# Side-chain swaps in a minibinder against a Paenibacillus DUF3906 protein

The target was a DUF3906 domain-containing protein from an unclassified Paenibacillus.

Target sequence: MKLYEVALYLHNGYRDIELVVAESKESAERIIKERYDASKAYNYYEAEEVFSVDGYKVILTKLVHDEF

Starting binder sequence: MSERRRRSISIMQLRLEPIDPTEEREIFYDHYANTINEFFEENNIGNIEFDDNGNFDIYFYYDEDDHRDFERTIKLALRTLRRAPREIRELLRQ

Co-folded model of the target and the binder:
């Protein structure tokens, strides 16, 4: 699991930004496409992995259930 | 029990490792770790743990079937960490 920043490109050349948790770039783009395509507002979606925020490296890990 | 129960609840660890650790930053966060954790609890983000190496670990529950709630929580956690040094300094000025 990784953190992605997905650019949602409007038809007028502006873009919106969404954060998505996904296993790959392609999966992140698919999630956003499924979420927003019905709106007809966006021309193109492009994901980029977020490695850092505010001087911190970002690592996401899904934990095994801890009911032991 | 009538409280909200989630079928597919998982625990996510968000680990923050400093890219360019400075003694000043590590001292600040080590000194104010409990205050930062109180900010997290007030915003229902989850628990934050600060280790001796300057890393933060944030543990929060998420519903695997509700990605938007999970994404909102991550966004809120990251925003809170970015703002915490400024907010703490403002409180100390009062």
């Amino acid at each position: 699991m990784k953190l992605y920043e997905v650019a949602l490109y409007l038809h007028n050349g502006y873009r919106d930004i969404e954060l998505v948790v996904a296993e790959s770039k392609e999966s992140a783009e698919r999630i956003i496409k499924e979420r927003y395509d019905a709106s007809k507002a966006y021309n193109y979606y492009e994901a980029e992995e977020v490695f850092s925020v505010d001087g911190y490296k970002v690592i996401l890990t899904k934990l095994v259930h801890d009911e032991f | 029990m009538s409280e909200r129960r989630r079928r597919s609840i998982s625990i996510m660890q968000l680990r923050l490792e400093p890219i360019d650790p400075t003694e000043e930053r590590e001292i600040f966060y080590d000194h104010y770790a409990n205050t930062i954790n109180e900010f997290f609890e007030e915003n229902n983000i989850g628990n934050i743990e600060f280790d001796d190496n300057g890393n933060f670990d944030i543990y929060f529950y998420y519903d695997e079937d509700d990605h938007r709630d999970f994404e909102r929580t991550i966004k809120l956690a990251l925003r809170t960490l970015r703002r915490a040094p400024r907010e703490i300094r403002e409180l100390l000025r009062q």

All structures and binding effects described here were predicted by computation, not measured experimentally.

## Step 1

Swapping R to Y at position 15, L to V at position 16 and I to L at position 19 made the starting design a much poorer predicted binder. R15 and I19 had formed backbone hydrogen bonds with target I59 and G55, and L16 had rested against target Y56 and V58. The variant had no reliable pose to explain the loss and was discarded.

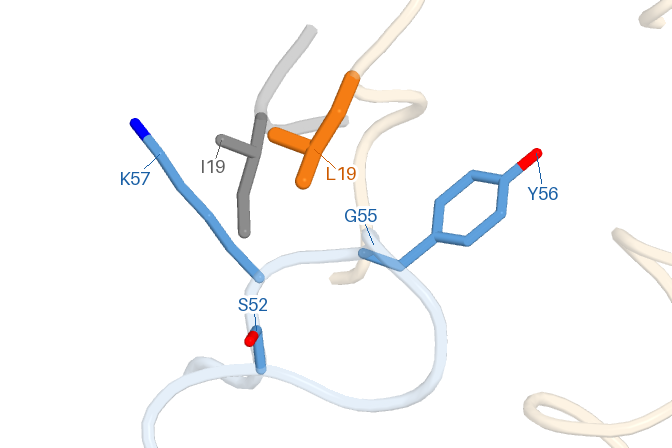
I to L at position 19 near target G55, Y56 and K57, with the old side chain gray, the new one orange and target residues blue. The close-ups each come from a single predicted structure, whose polar contacts are dashed; the text goes by what most predictions agree on, which may be fewer bonds.

## Step 2

E to D at position 17, H to Q at position 67 and K to H at position 75 gave a poorer predicted binder. E17 had lain against target I59, and K75 had formed a salt bridge with target E18. Shorter side chains may have reached these partners less well, but the modelled complex was uncertain. The starting sequence remained the working design.

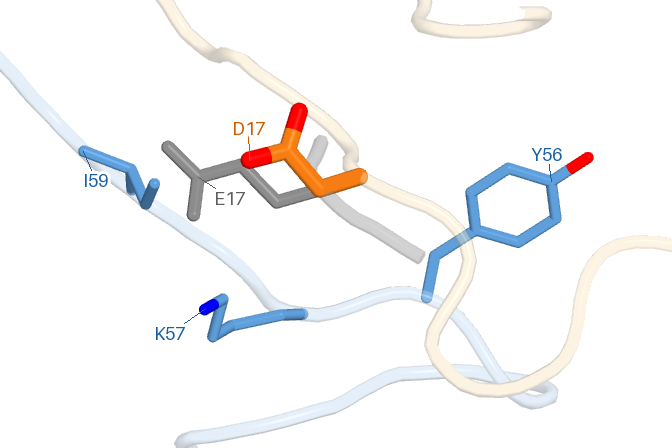
E to D at position 17, with target Y56, K57 and I59.

## Step 3

With I to F at position 11, F to E at position 70 and R to Q at position 82, the design was a poorer predicted binder and was dropped. The original residues had contacted target L63, V21 and D54, respectively. A carboxylate beside the nonpolar valine could have been costly, although no dependable pose supported this inference.

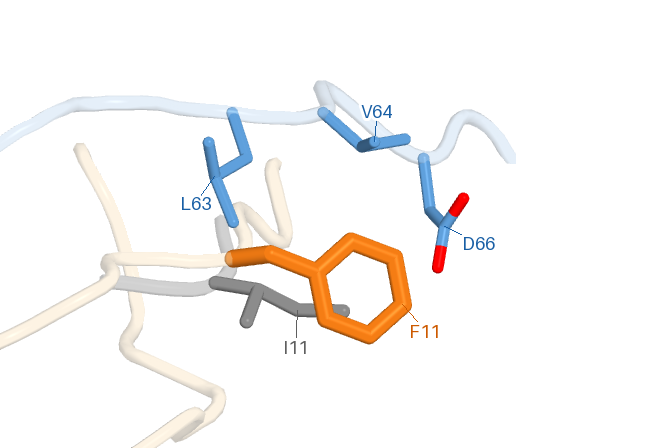
I to F at position 11, with target L63, V64 and D66.

## Step 4

P to A at position 18, F to I at position 56 and T to R at position 73 produced a better predicted binder, which became the working design. Binder positions 18 and 56 touched target Y56 before and after, while position 73 had no stable partner in either form. The contacts did not explain the gain.

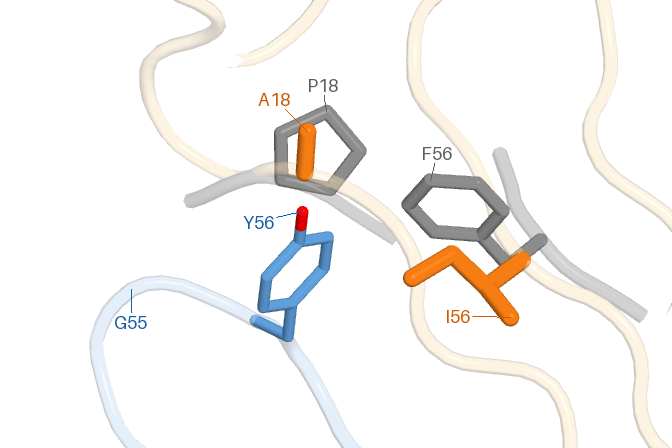
P to A at position 18 and F to I at position 56, with target G55 and Y56.

## Step 5

E to N at position 17, L to V at position 78 and R to E at position 82 yielded a much poorer predicted binder, which was rejected. R82, on the second helix, had formed a salt bridge with target D54, which glutamate might instead repel. The variant could not be placed reliably, and shortening the other two side chains may also have mattered.

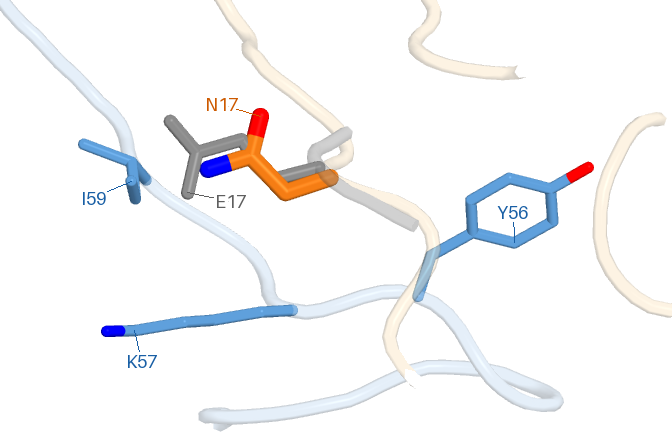
E to N at position 17, with target Y56, K57 and I59.

## Step 6

A to Q at position 18 and E to W at position 64 left predicted binding about the same. Glutamine met target Y56 as alanine had, and tryptophan replaced a glancing contact with target K62 with packing against target H65. Both loop positions appeared to have room for larger residues, but neither swap was kept.

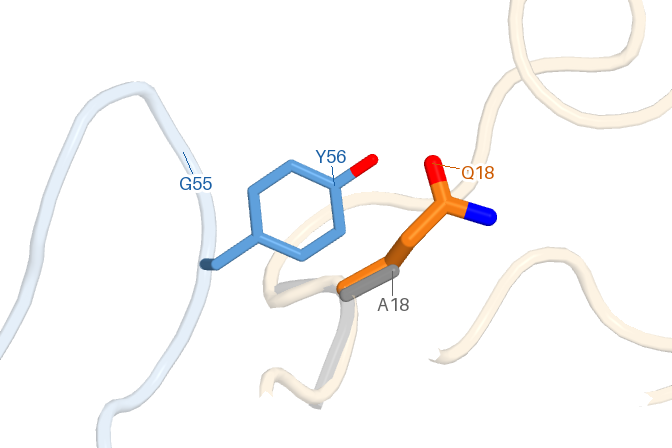
A to Q at position 18, with target G55 and Y56.

## Step 7

Combining L to I at position 14 with R to E at position 25 made a poorer predicted binder. L14, on the first strand, had contacted target L60, and R25, on the first helix, had leaned on target Y56. Without a trustworthy pose, the altered branching and reversed charge both remained possible causes. The working design stood.

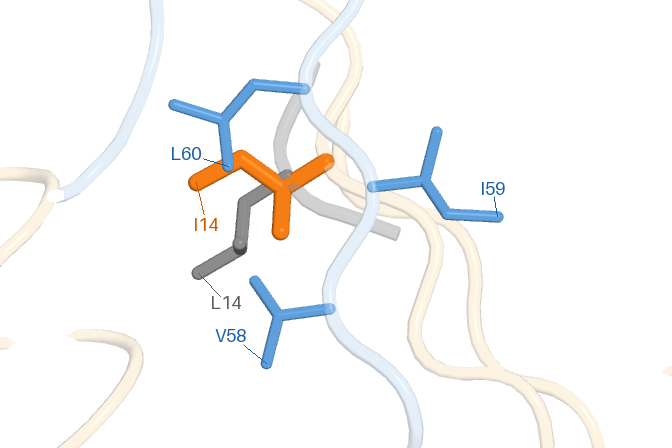
L to I at position 14, with target V58, I59 and L60.

## Step 8

D to G at position 20 and F to L at position 70 gave a better predicted binder, and both were retained. D20 had grazed target G55 and F70 had rested on target V21, yet neither replacement made a lasting contact. Binder K75 also lost its salt bridge to target E18. Glycine may have relaxed the loop, but the contacts offered no explanation.

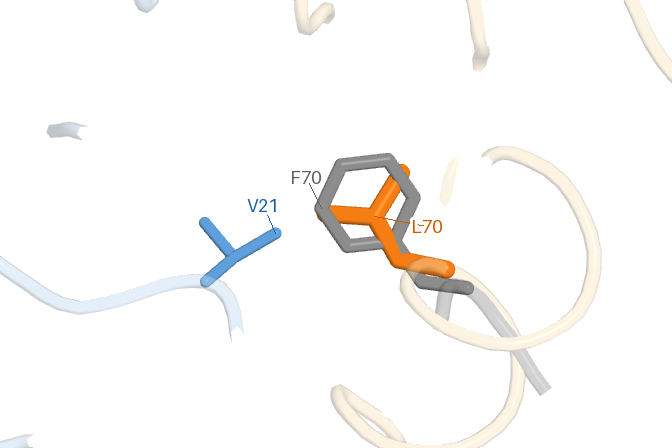
F to L at position 70, with target V21.

## Step 9

After R to P at position 6 and G to A at position 54, predicted binding was essentially unchanged. Position 6 still lacked a steady partner, and position 54 still only brushed target Y56. Binder R25 gained a hydrogen bond to the backbone of target G55 without evident benefit, and the swaps were set aside.

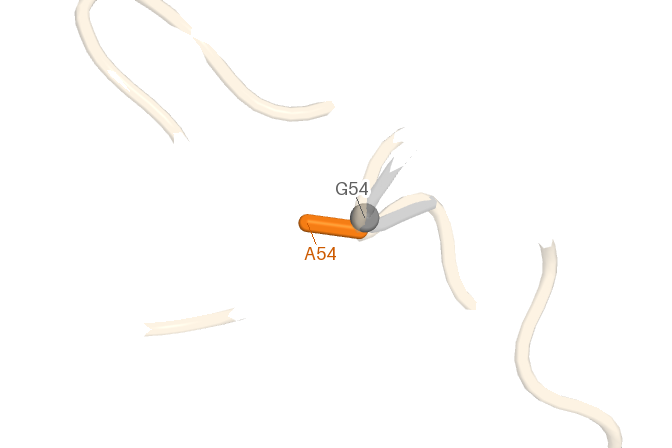
G to A at position 54, with no target residue near enough to draw.

## Step 10

I to P at position 19, R to K at position 82 and P to V at position 85 made a better predicted binder, the new working design. Proline, lacking an amide hydrogen, gave up the backbone bond to target G55 but stayed against target G55 and Y56. K82 met target V53 in place of the salt bridge to target D54, and V85 lightly touched target D54 and Y56.

Elsewhere, binder E24 hydrogen-bonded to target Y56 as binder R25 and I56 left it. Binder I74 reached target L19, and binder R89 bonded to the backbone of target D54. A stiffer loop or a helix freed of proline may have helped, but no swap was isolated.

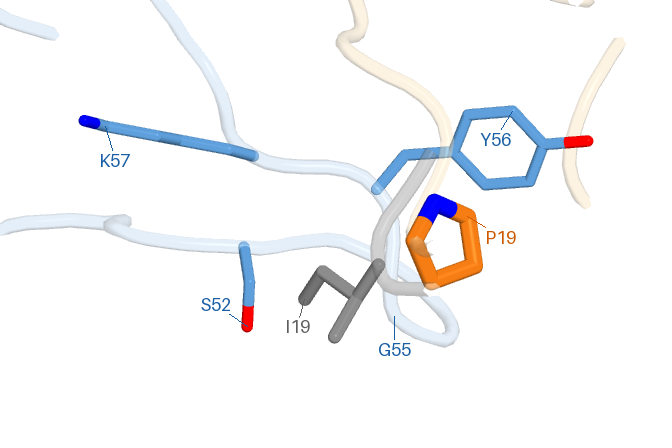
I to P at position 19, with target G55, Y56 and K57.

## Step 11

Q to S at position 13, E to Q at position 17 and E to Q at position 71 resulted in a much poorer predicted binder and were discarded. The strand's backbone bonds survived, but serine no longer reached target L63, and binder M12 and I74 lost packing with target T61 and L19. At position 71, the salt bridge to target R35 became a hydrogen bond. Losing that charge pair plausibly contributed, alongside the thinner packing.

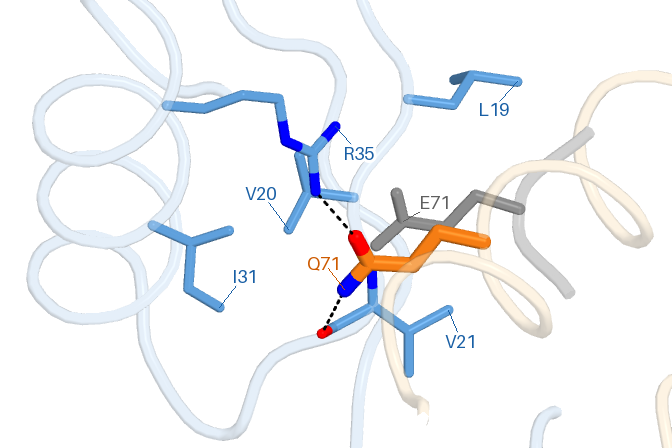
E to Q at position 71, with target V20, V21 and R35.

## Step 12

Q to H at position 13, K to R at position 82 and R to H at position 86 gave a comparable predicted binder that was not adopted. H13 kept the backbone bond to target T61 but lost contact with target L63. The salt bridge to target D54 passed from position 86 to R82, with H86 providing a hydrogen bond, so these changes may have offset each other.

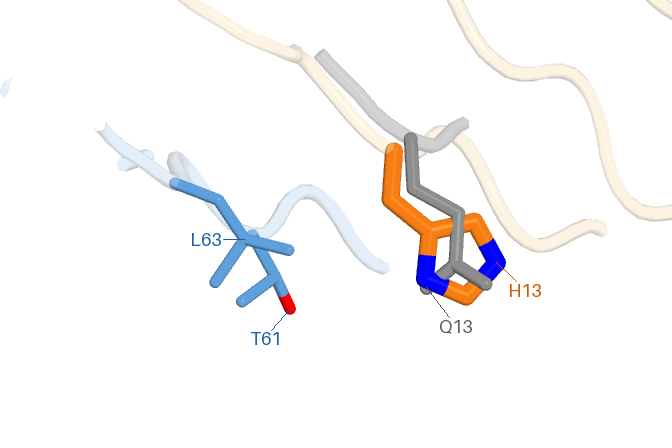
Q to H at position 13, with target T61 and L63.

## Step 13

L to V at position 14, R to K at position 15 and E to V at position 17 made little difference to predicted binding. V14 still met target L60. Positions 15 and 17 stopped packing against target I59 but kept their backbone bonds, and V17 lay against target K57. Valine suits strands, which may explain the tolerance. The working design was unchanged.

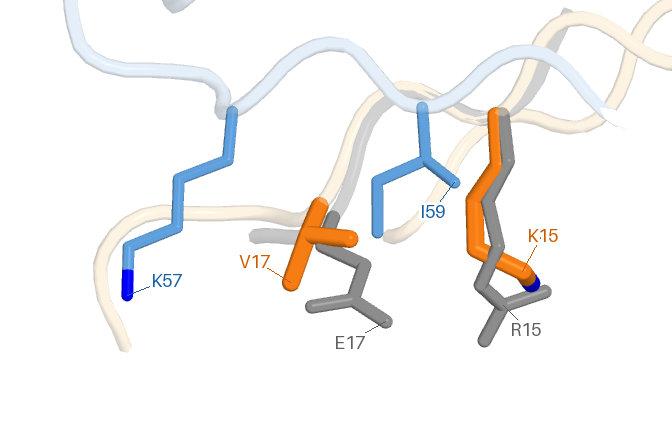
E to V at position 17 and R to K at position 15, with target K57 and I59.

## Step 14

The variant with S to P at position 10, Y to R at position 59 and E to F at position 64 was neither a better nor a poorer predicted binder, and was not kept. Position 59 loosened from target L63, and position 64 lost its salt bridge to target K62. New hydrogen bonds from binder S8 and I9 to target D66 and H65 may have compensated.

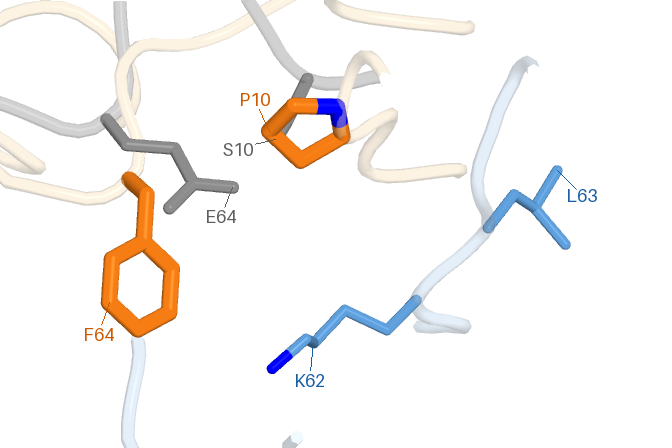
S to P at position 10 and E to F at position 64, with target K62 and L63.

## Step 15

E to V at position 17 and K to V at position 82 left predicted binding level and were not carried forward. V17 again shifted from target I59 to K57, while V82 only skimmed target V53 and D54. Neither original charge seemed essential in this background.

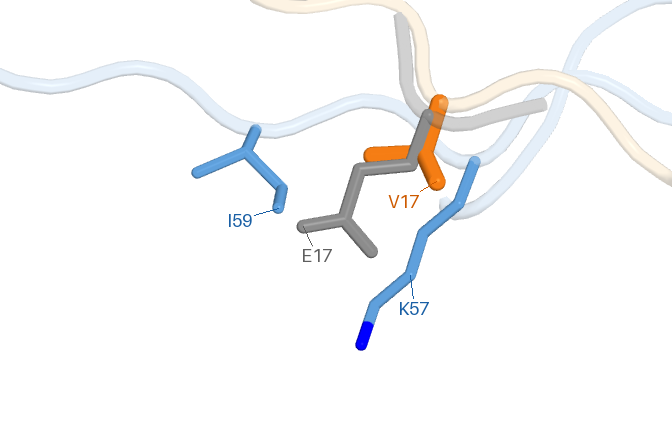
E to V at position 17, with target K57 and I59.

## Step 16

R to H at position 15 and Y to R at position 62 produced a poorer predicted binder, which was dropped. Histidine preserved the contacts with target I59, whereas R62 lost tyrosine's faint contact with target K62. Binder E64 lost its salt bridge to that lysine, I11 its packing with target L63, and R68 its hydrogen bond to target Y36. These losses may have outweighed new contacts between binder K75 and target L19.

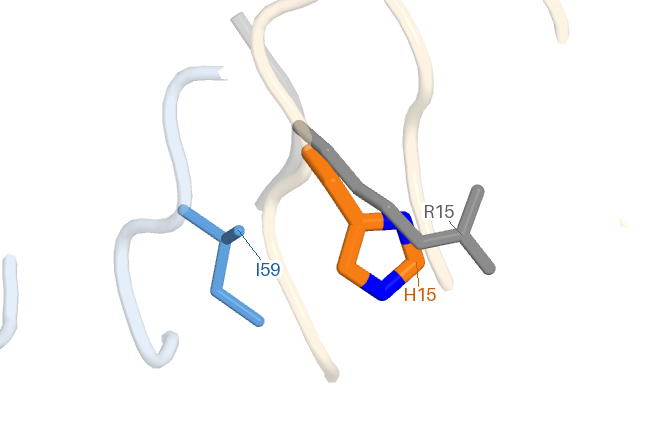
R to H at position 15, with target I59.

## Step 17

S to D at position 10, E to D at position 17 and L to V at position 78 made a much poorer predicted binder and were rejected. D17 kept the backbone bond to target K57 but, unlike glutamate or valine, packed against nothing. D10 made only light contacts, and V78 met target V53 while binder I74 left target L19. Aspartate's low strand propensity may have contributed, although V78 had also accompanied the large loss in step 5.

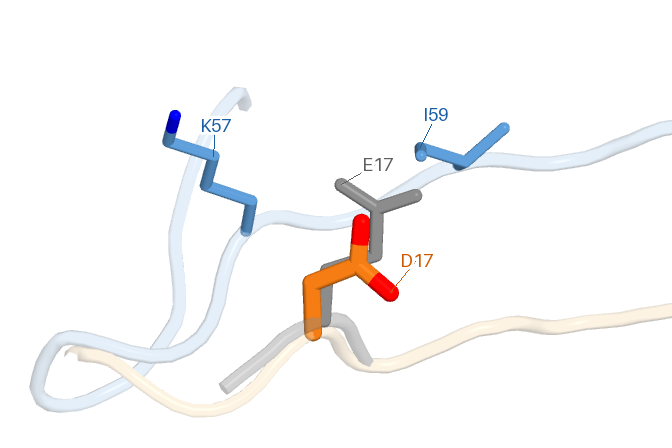
E to D at position 17, with target K57 and I59.

## Step 18

Y to M at position 29 and H to M at position 67 yielded a better predicted binder, and both were kept. Neither original residue had a steady target contact in the working design. M29 still had none, but M67 settled against target V21, and binder V85 closed on target Y56. Flexible, nonpolar methionine plausibly suited the valine surface, though the swaps were not tested separately.

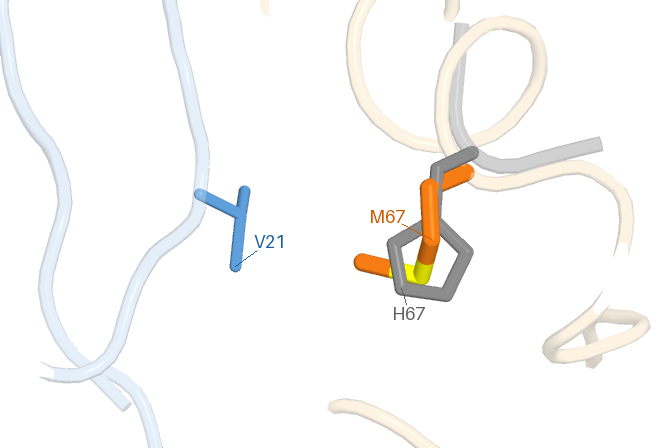
H to M at position 67, with target V21.

## Final design and target preferences

The design from step 18 was the best overall and a much better predicted binder than the start. It carried the swaps from steps 4, 8, 10 and 18.

Final binder sequence: MSERRRRSISIMQLRLEAPGPTEEREIFMDHYANTINEFFEENNIGNIEFDDNGNIDIYFYYDEDDMRDLERRIKLALRTLKRAVREIRELLRQ

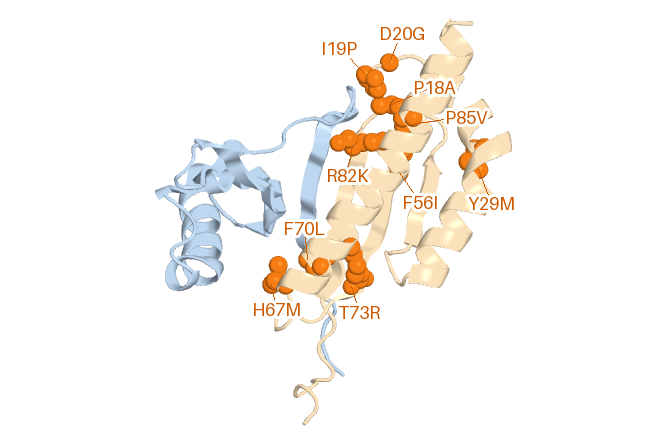
The final complex, with the target pale blue, the binder pale orange and side chains that differ from the start as orange spheres.

The predictions favored a binder strand whose positions 11, 13, 15 and 17 paired through the backbone with target L63, T61, I59 and K57, supported by nonpolar side chains at 11, 12, 14 and 16. Around target Y56, they favored compact A18, P19 and V85, with E24 as a hydrogen-bond partner. The favored second helix presented nonpolar M67 and I74 to target V21 and L19, acidic E71 to target R35, and a basic residue to target D54.

The predictions disfavored combinations containing aspartate or asparagine at position 17, glutamate at 25, 70 or 82, arginine at 62, glutamine at 71 or valine at 78, as well as Y15, V16 and L19 together. Because every step changed several residues, these preferences for single positions remained inferences.